# Substitutions in a nanobody against a Clostridium DUF6514 protein

The target is a DUF6514 family protein from Clostridium.

Target sequence: MLLNREVTTQYSHNSERKYIYRITEDLLDGIKEYGIEVIREDKSEGIITRCVREEVKHISSKKEWVFQILSILSRNEVSPIHLVDVIGEYMDSSSCLV

Starting nanobody, numbered sequentially along the chain: QVQLVESGGGLVQAGGSLRLSCAASGSTFGVEYVGWYRQAPGKQRELVATIFRGGDTMYADSVKGRFTISRDNAKNTVYLQMNSLKPEDTAVYYCRHALDNGYTPLYYWGQGTQVTVSS

Computed backbone of the complex, before any changes:
């Protein structure tokens, strides 16, 4: 499984977007948990004009579940501005805690 | 500006099927994903299913295998096919469009359609 995925999309003739999707890991009460980081770099005329970053930690201890989420996000070029909304909805509904 | 109209709700016996529609009018440029939500009386609104711009889908565990979300881009309409309905599926169903205009997230909701499943 890839820990990082990069997607570059030509937005217009002289503009492009680069998305970086990364698996992150951390400890929650001694248990390894996985998260997702998304970065979007907007370029115009070869110069980065905007960079947006978002991260959600502690999505799940199930690595394969988080990789499935990462794959969906990257294939659909989900923006970091929506990351919390997308993850929060499914993290709450698919959590095995309680 | 996007306006969303849900339809297809109604009364159905347990084990039956319904298909909900969410028709969008106005510009859908920048739509990243569409979700169906439901809210039963006295409960919080919960996500049921999501379809992303690229066609990938995700489902709540409670409906997996019974509900299918799909989209017809030519009609600007998203569907929720609901099979093997249970009384627990009784709720008002809402669709939501999530848009990215490049700067801020935008969320548009429909007014909802009632689904009632009798035992």
């Amino acid at each position: 499984m890839l820990l990082n995925r990069e997607v570059t999309t030509q937005y217009s003739h002289n503009s492009e977007r680069k998305y970086i999707y990364r698996i992150t890991e951390d400890l929650l009460d001694g248990i390894k948990e996985y998260g997702i980081e998304v970065i979007r770099e907007d370029k115009s005329e070869g110069i980065i004009t905007r960079c947006v970053r978002e991260e959600v930690k502690h999505i799940s201890s199930k690595k394969e579940w988080v990789f499935q989420i990462l794959s969906i996000l990257s294939r659909n070029e989900v923006s970091p501005i929506h990351l919390v909304d997308v993850i929060g909805e499914y993290m709450d509904s698919s959590s095995c805690l309680v | 500006q996007v306006q969303l109209v849900e339809s297809g709700g109604g009364l159905v016996q347990a084990g039956g099927s319904l298909r909900l529609s969410c028709a969008a009018s106005g510009s859908t440029f920048g739509v990243e994903y569409v979700g169906w939500y439901r809210q039963a009386p006295g409960k919080q609104r919960e996500l049921v299913a999501t379809i992303f711009r690229g066609g990938d889908t995700m489902y709540a565990d409670s409906v997996k295998g019974r509900f299918t979300i799909s989209r017809d881009n030519a009609k600007n309409t998203v569907y929720l096919q609901m099979n093997s309905l249970k009384p627990e599926d009784t709720a008002v169903y809402y669709c939501r469009h999530a848009l990215d205009n490049g700067y801020t997230p935008l969320y548009y909701w429909g007014q909802g359609t009632q689904v009632t499943v009798s035992s």

Every binding outcome here is computed from predicted structures, and nothing is measured.

## Trial 1: Y33G, Y59T

Binder Tyr33, in CDR1, rests against target His82 and Val86 and hydrogen-bonds to Asp85, while binder Tyr59 only grazes target Tyr90. For Y33G with Y59T, the model expects binding to fall sharply. No convincing complex forms. Losing the better-engaged ring at 33 is the likelier cause, though the substitutions are not separated.

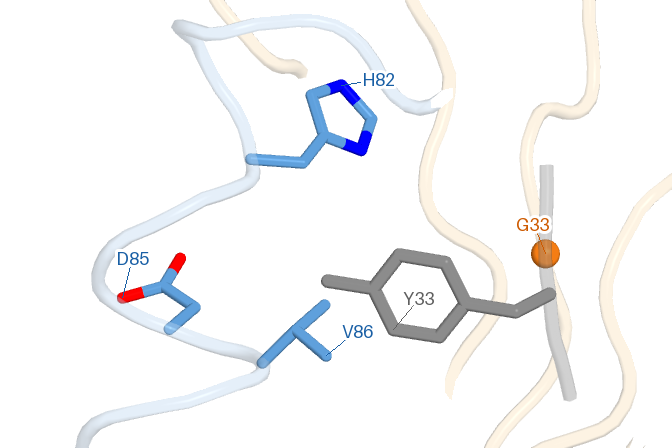
Y33G beside target His82, Asp85 and Val86, with the old side chain gray, the new orange and target residues blue. Each close-up shows one of several predicted models, with close polar atoms joined by dashes; a bond that most other predictions lack is treated as absent in the text.

## Trial 2: R53I, D56E, D100G, P105R

Binder Asp56 and Asp100 form salt bridges with target Arg75 and Arg40, respectively. Binder Pro105 leans on target Ile81, and binder Arg53 skims target Asn76 and Glu77. This variant gives a large predicted affinity loss. It cannot be placed reliably, perhaps because both salt bridges are disturbed at once.

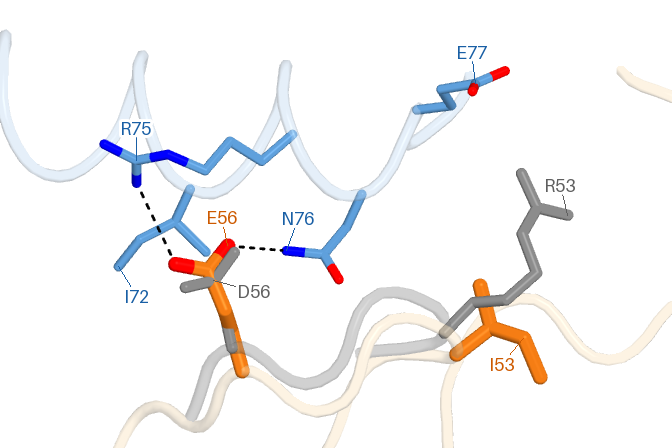
D56E and R53I with target Ile72, Arg75, Asn76 and Glu77.

## Trial 3: G30N, V31I, E32D, L99Q

Binder Gly30 and Val31 make no lasting contact. Binder Glu32 hydrogen-bonds to the target's Ser79 backbone and His82, which also bonds to binder Leu99's backbone. According to the structural model, these substitutions increase binding, and all four enter the running best.

Both His82 bonds survive and binder Tyr107 adds another, though the shorter Asp32 gives up the Ser79 bond. No single substitution can take the credit.

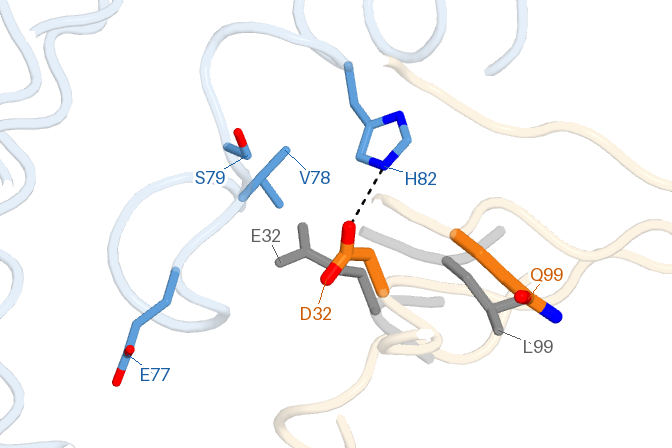
E32D and L99Q near target Ser79 and His82.

## Trial 4: F29S, T104R

Binder Phe29 has no regular partner here, and binder Thr104 just brushes target Ile81. Carrying F29S and T104R, the nanobody is predicted to be a weaker binder than the running best. Ser29 and Arg104 are as loosely engaged as their predecessors, so the contacts do not explain the loss.

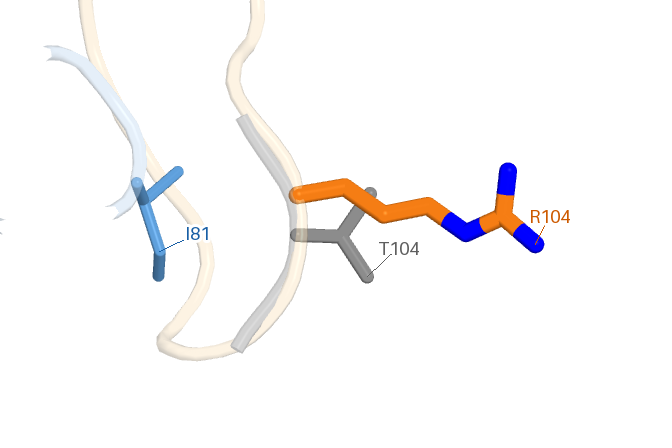
T104R beside target Ile81.

## Trial 5: Y33N, G35D, D56N, Q99T

Binder Tyr33 contacts target His82, Asp85, Val86 and Tyr90, and binder Asp56 holds target Arg75 and Asn76. Binder Gln99's backbone bonds to target His82, while binder Gly35 has no stable contact. With these substitutions, the modelled binder appears to bind far less tightly. No dependable pose emerges, and losing both a ring and a salt bridge may be responsible.

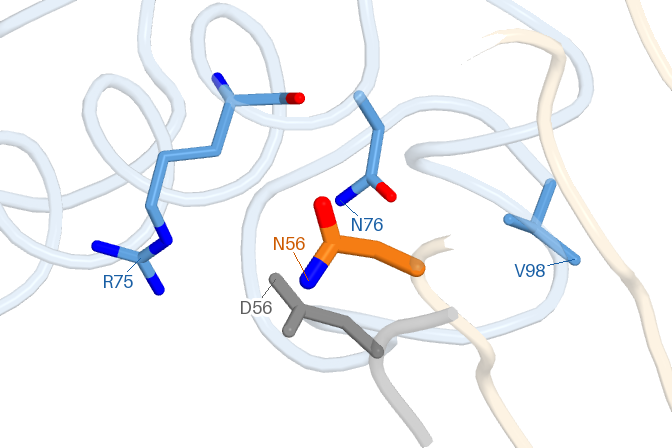
D56N with target Arg75, Asn76 and Val98.

## Trial 6: D56R, P105V

Binder Asp56, in CDR2, pairs with target Arg75, and binder Pro105, in CDR3, sits against target Ile81. For D56R with P105V, the model expects binding to fall steeply. The binding geometry becomes uncertain. Repulsion between the new arginine and target Arg75 is plausible, but removing proline could also loosen CDR3.

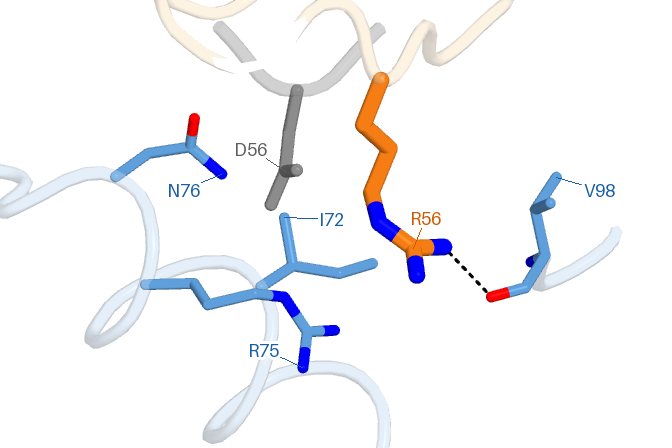
D56R with target Ile72, Arg75 and Asn76.

## Trial 7: Y107T

Binder Tyr107 lies against target His82 and Asp85, hydrogen-bonding to the histidine. Y107T brings a predicted affinity loss.

Thr107 makes no sustained contact, the pose shifts, and binder Tyr33 and Tyr37 lose hydrogen bonds to target Asp85 and Glu89. New packing elsewhere does not compensate. This lone substitution suggests that the ring helps seat the binder on the helix, which threonine is too short to reach.

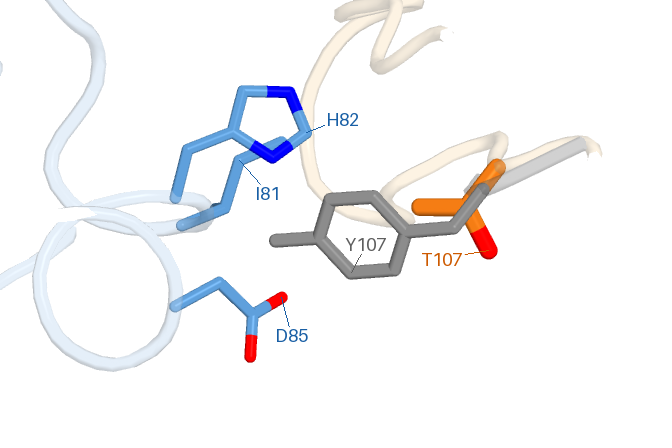
Y107T beside target Ile81, His82 and Asp85.

## Trial 8: M58L, G102R, T104K, Y107A

Binder Met58 touches target Tyr90, and binder Gly102's backbone bonds to target Arg40. Binder Thr104 grazes target Ile81, while binder Tyr107 covers target His82 and Asp85. According to the structural model, this set greatly decreases binding. No trustworthy arrangement is found. Losing Tyr107 probably contributes, as may the added positive charge near target Arg40.

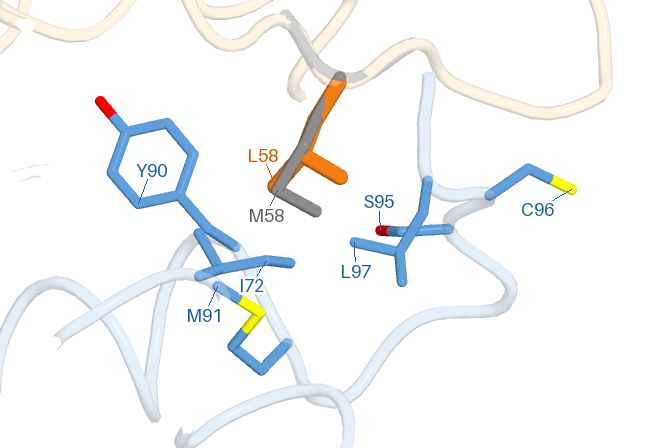
M58L, with the variant overlaid on the earlier pose, near target Ile72, Tyr90 and Met91.

## Trial 9: Y33I, T50M, R96H, A98Y

Binder Tyr33 and Arg96 both engage target Asp85, by hydrogen bond and salt bridge respectively. Binder Thr50 meets target Tyr90, and binder Ala98 scarcely reaches target His82. Carrying these substitutions, the nanobody is expected to bind more weakly than the running best.

Met50 now contacts target Glu89 and Tyr98 contacts target His82, but Ile33 only skims target Val86 and His96 disengages. The shorter side chains at 33 and 96 may cost more than the new packing returns.

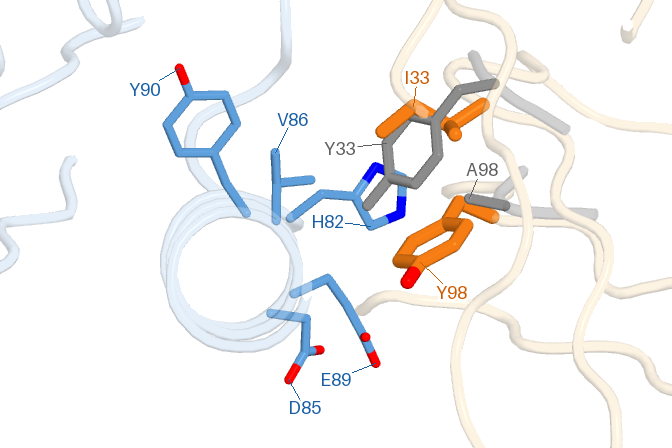
Y33I and A98Y with target His82, Asp85 and Val86.

## Trial 10: Y33F, R96K

Binder Tyr33 lies against target His82, Val86 and Tyr90, and shares target Asp85 as a partner with binder Arg96. With Y33F and R96K, the binder appears to bind more tightly in the model, and both are carried forward.

Phe33 stays against target His82 and Val86, while Lys96 just reaches target Glu89. Binder Asp32 and Asp56 gain hydrogen bonds to target Ser79 and Asn76. Both old Asp85 links seem dispensable, and the gain may reflect better seating of the loops.

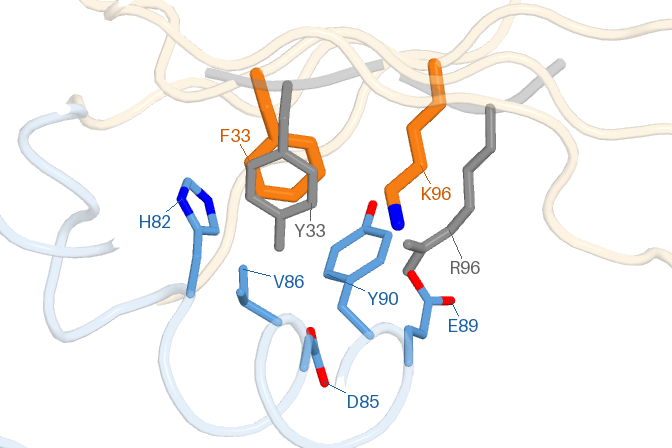
Y33F and R96K with target His82, Asp85, Val86 and Glu89.

## Trial 11: F33R

Binder Phe33 presses against target His82 and Val86. For F33R, the model expects binding to rise, making this the running best.

Arg33 gives up the histidine contact, retains target Val86 and forms a salt bridge with target Glu89. Its long aliphatic stem probably replaces some ring packing, while its charged tip complements the acidic helix.

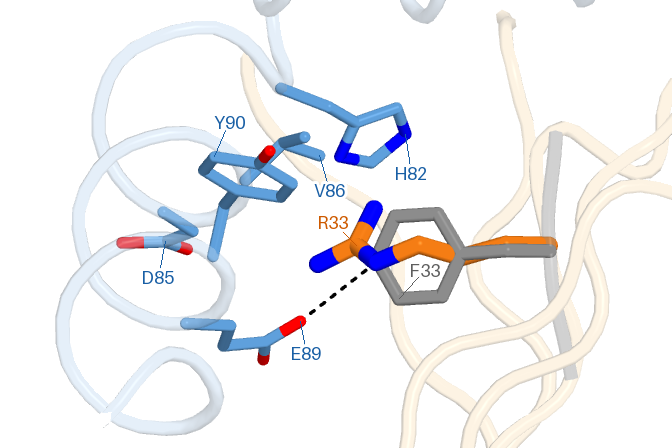
F33R with target His82, Val86 and Glu89.

## Trial 12: D32V, M58S, D100P, Y103F

Binder Asp100 now forms salt bridges with target Arg17 and Arg40 and hydrogen bonds with Tyr19 and Ser79. Binder Asp32 touches target His82, binder Met58 meets target Glu89 and Tyr90, and binder Tyr103 covers target Arg50 and Val52. The variant shows a large predicted affinity loss. It has no well-defined pose. I suspect D100P most, since proline cannot sustain that polar network, but it is not isolated.

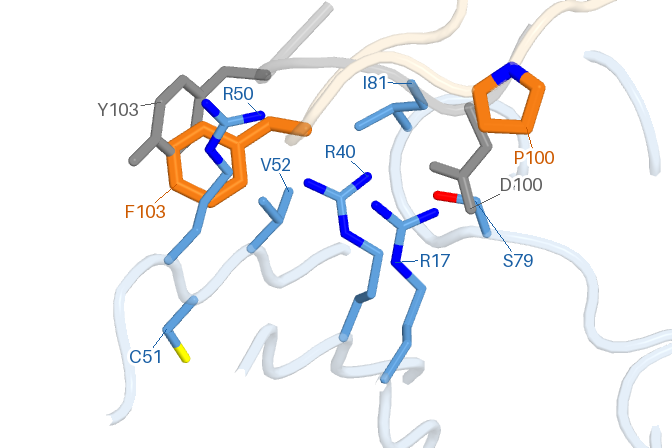
D100P and Y103F, with the variant overlaid on the earlier pose, near target Arg17, Arg40, Arg50 and Val52.

## Trial 13: K96R, N101D

Binder Lys96 now pairs with target Glu89, and binder Asn101 brushes target Ile81. According to the structural model, K96R with N101D leaves binding about the same, so the running best stands.

Arg96 bridges target Asp85 and Glu89, while Asp101 finds no steady partner. Hydrogen bonds lost by binder Asp56, Gln99 and Tyr107 may offset the extra charge pairing.

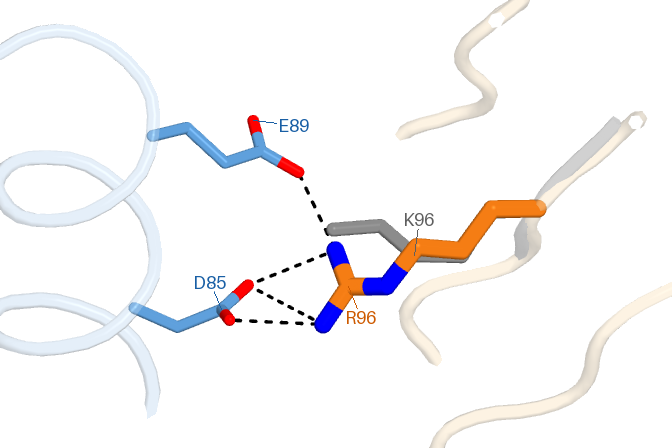
K96R beside target Asp85 and Glu89, with the old binder overlaid on the new pose.

## Trial 14: R53K, G54D, D56G, Y107R

Binder Arg53, Gly54 and Asp56 together grip target Arg75, Asn76 and the Glu77 backbone. Binder Tyr107 engages target His82 and Asp85. Carrying these substitutions, the nanobody is predicted to be a far weaker binder. The model cannot settle on a complex, plausibly because the CDR2 network and the Tyr107 ring are disrupted together.

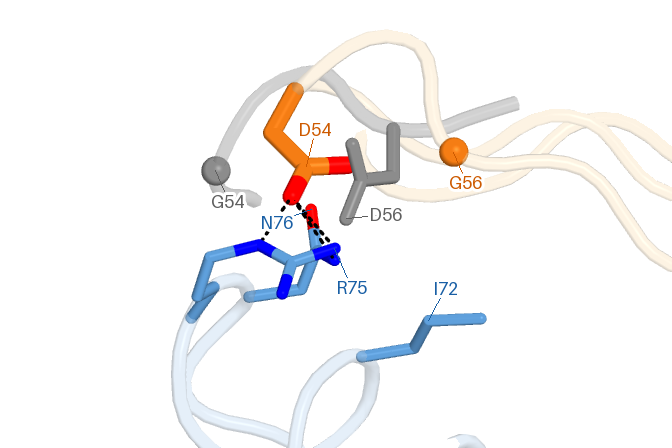
D56G and G54D with target Ile72, Arg75 and Asn76.

## Trial 15: F29S

Binder Phe29 now rests on target Tyr11. With F29S, the modelled binder appears to bind about as tightly, and the substitution is not kept. Ser29 loses the contact, which therefore seems to matter little. That points toward T104R as the liability in trial 4, although the background differs.

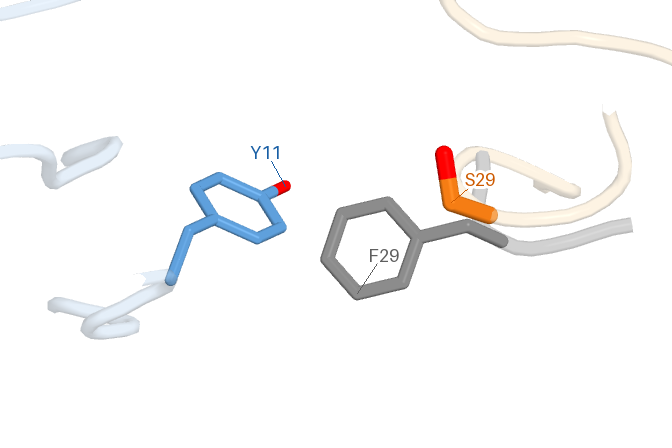
F29S beside target Tyr11.

## Trial 16: N30Y, D56N, Y59L, Y103W

Binder Asn30 and Tyr59 lightly touch target Arg17 and Ser93, respectively. Binder Asp56 holds target Arg75 and Asn76, and binder Tyr103 spans target Arg50 and Val52. For this set, the model expects binding to fall.

Asn56 still hydrogen-bonds to target Asn76 but loses the salt bridge, Trp103 retains only target Arg50, and Tyr30 and Leu59 are unengaged. The missing charge is a likely contributor.

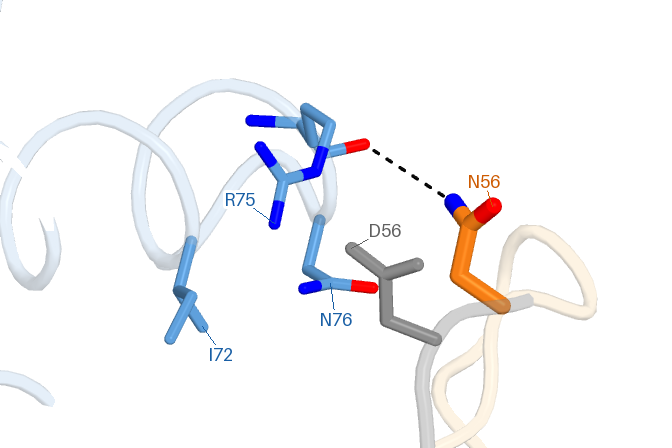
D56N with target Ile72, Arg75 and Asn76.

## What this target wants from a binder

The overall best comes from trial 11 and carries G30N, V31I, E32D, Y33R, R96K and L99Q. Its predicted binding is far better than the starting design's, with moderate confidence in the interface.

Final sequence: QVQLVESGGGLVQAGGSLRLSCAASGSTFNIDRVGWYRQAPGKQRELVATIFRGGDTMYADSVKGRFTISRDNAKNTVYLQMNSLKPEDTAVYYCKHAQDNGYTPLYYWGQGTQVTVSS

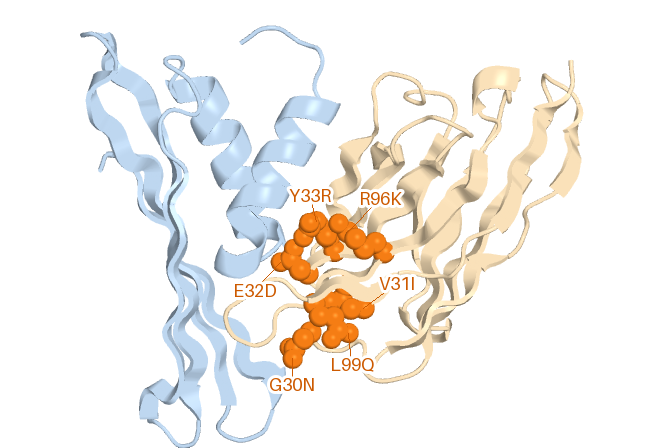
The final complex, with the target pale blue, the binder pale orange and side chains changed from the start as orange spheres.

Along the target helix from His82 to Tyr90, the predictions favor packing combined with positive charge. At binder position 33, arginine beats phenylalanine, reaching target Val86 and Glu89. Lysine or arginine suits position 96, and tyrosine is preferred over threonine at 107. Binder Asp32 and Met58 also line this helix.

On either side, the predictions favor keeping binder Asp56 against target Arg75 and Asn76, and binder Asp100 against target Arg17 and Arg40, with binder Phe52 and Tyr103 supplying nearby aromatic packing. Every variant replacing either aspartate is predicted to bind worse, though always alongside other substitutions.

The predictions argue against shrinking binder residues 33 or 107, removing those aspartates and, more tentatively, adding positive charge at binder positions 102 to 105.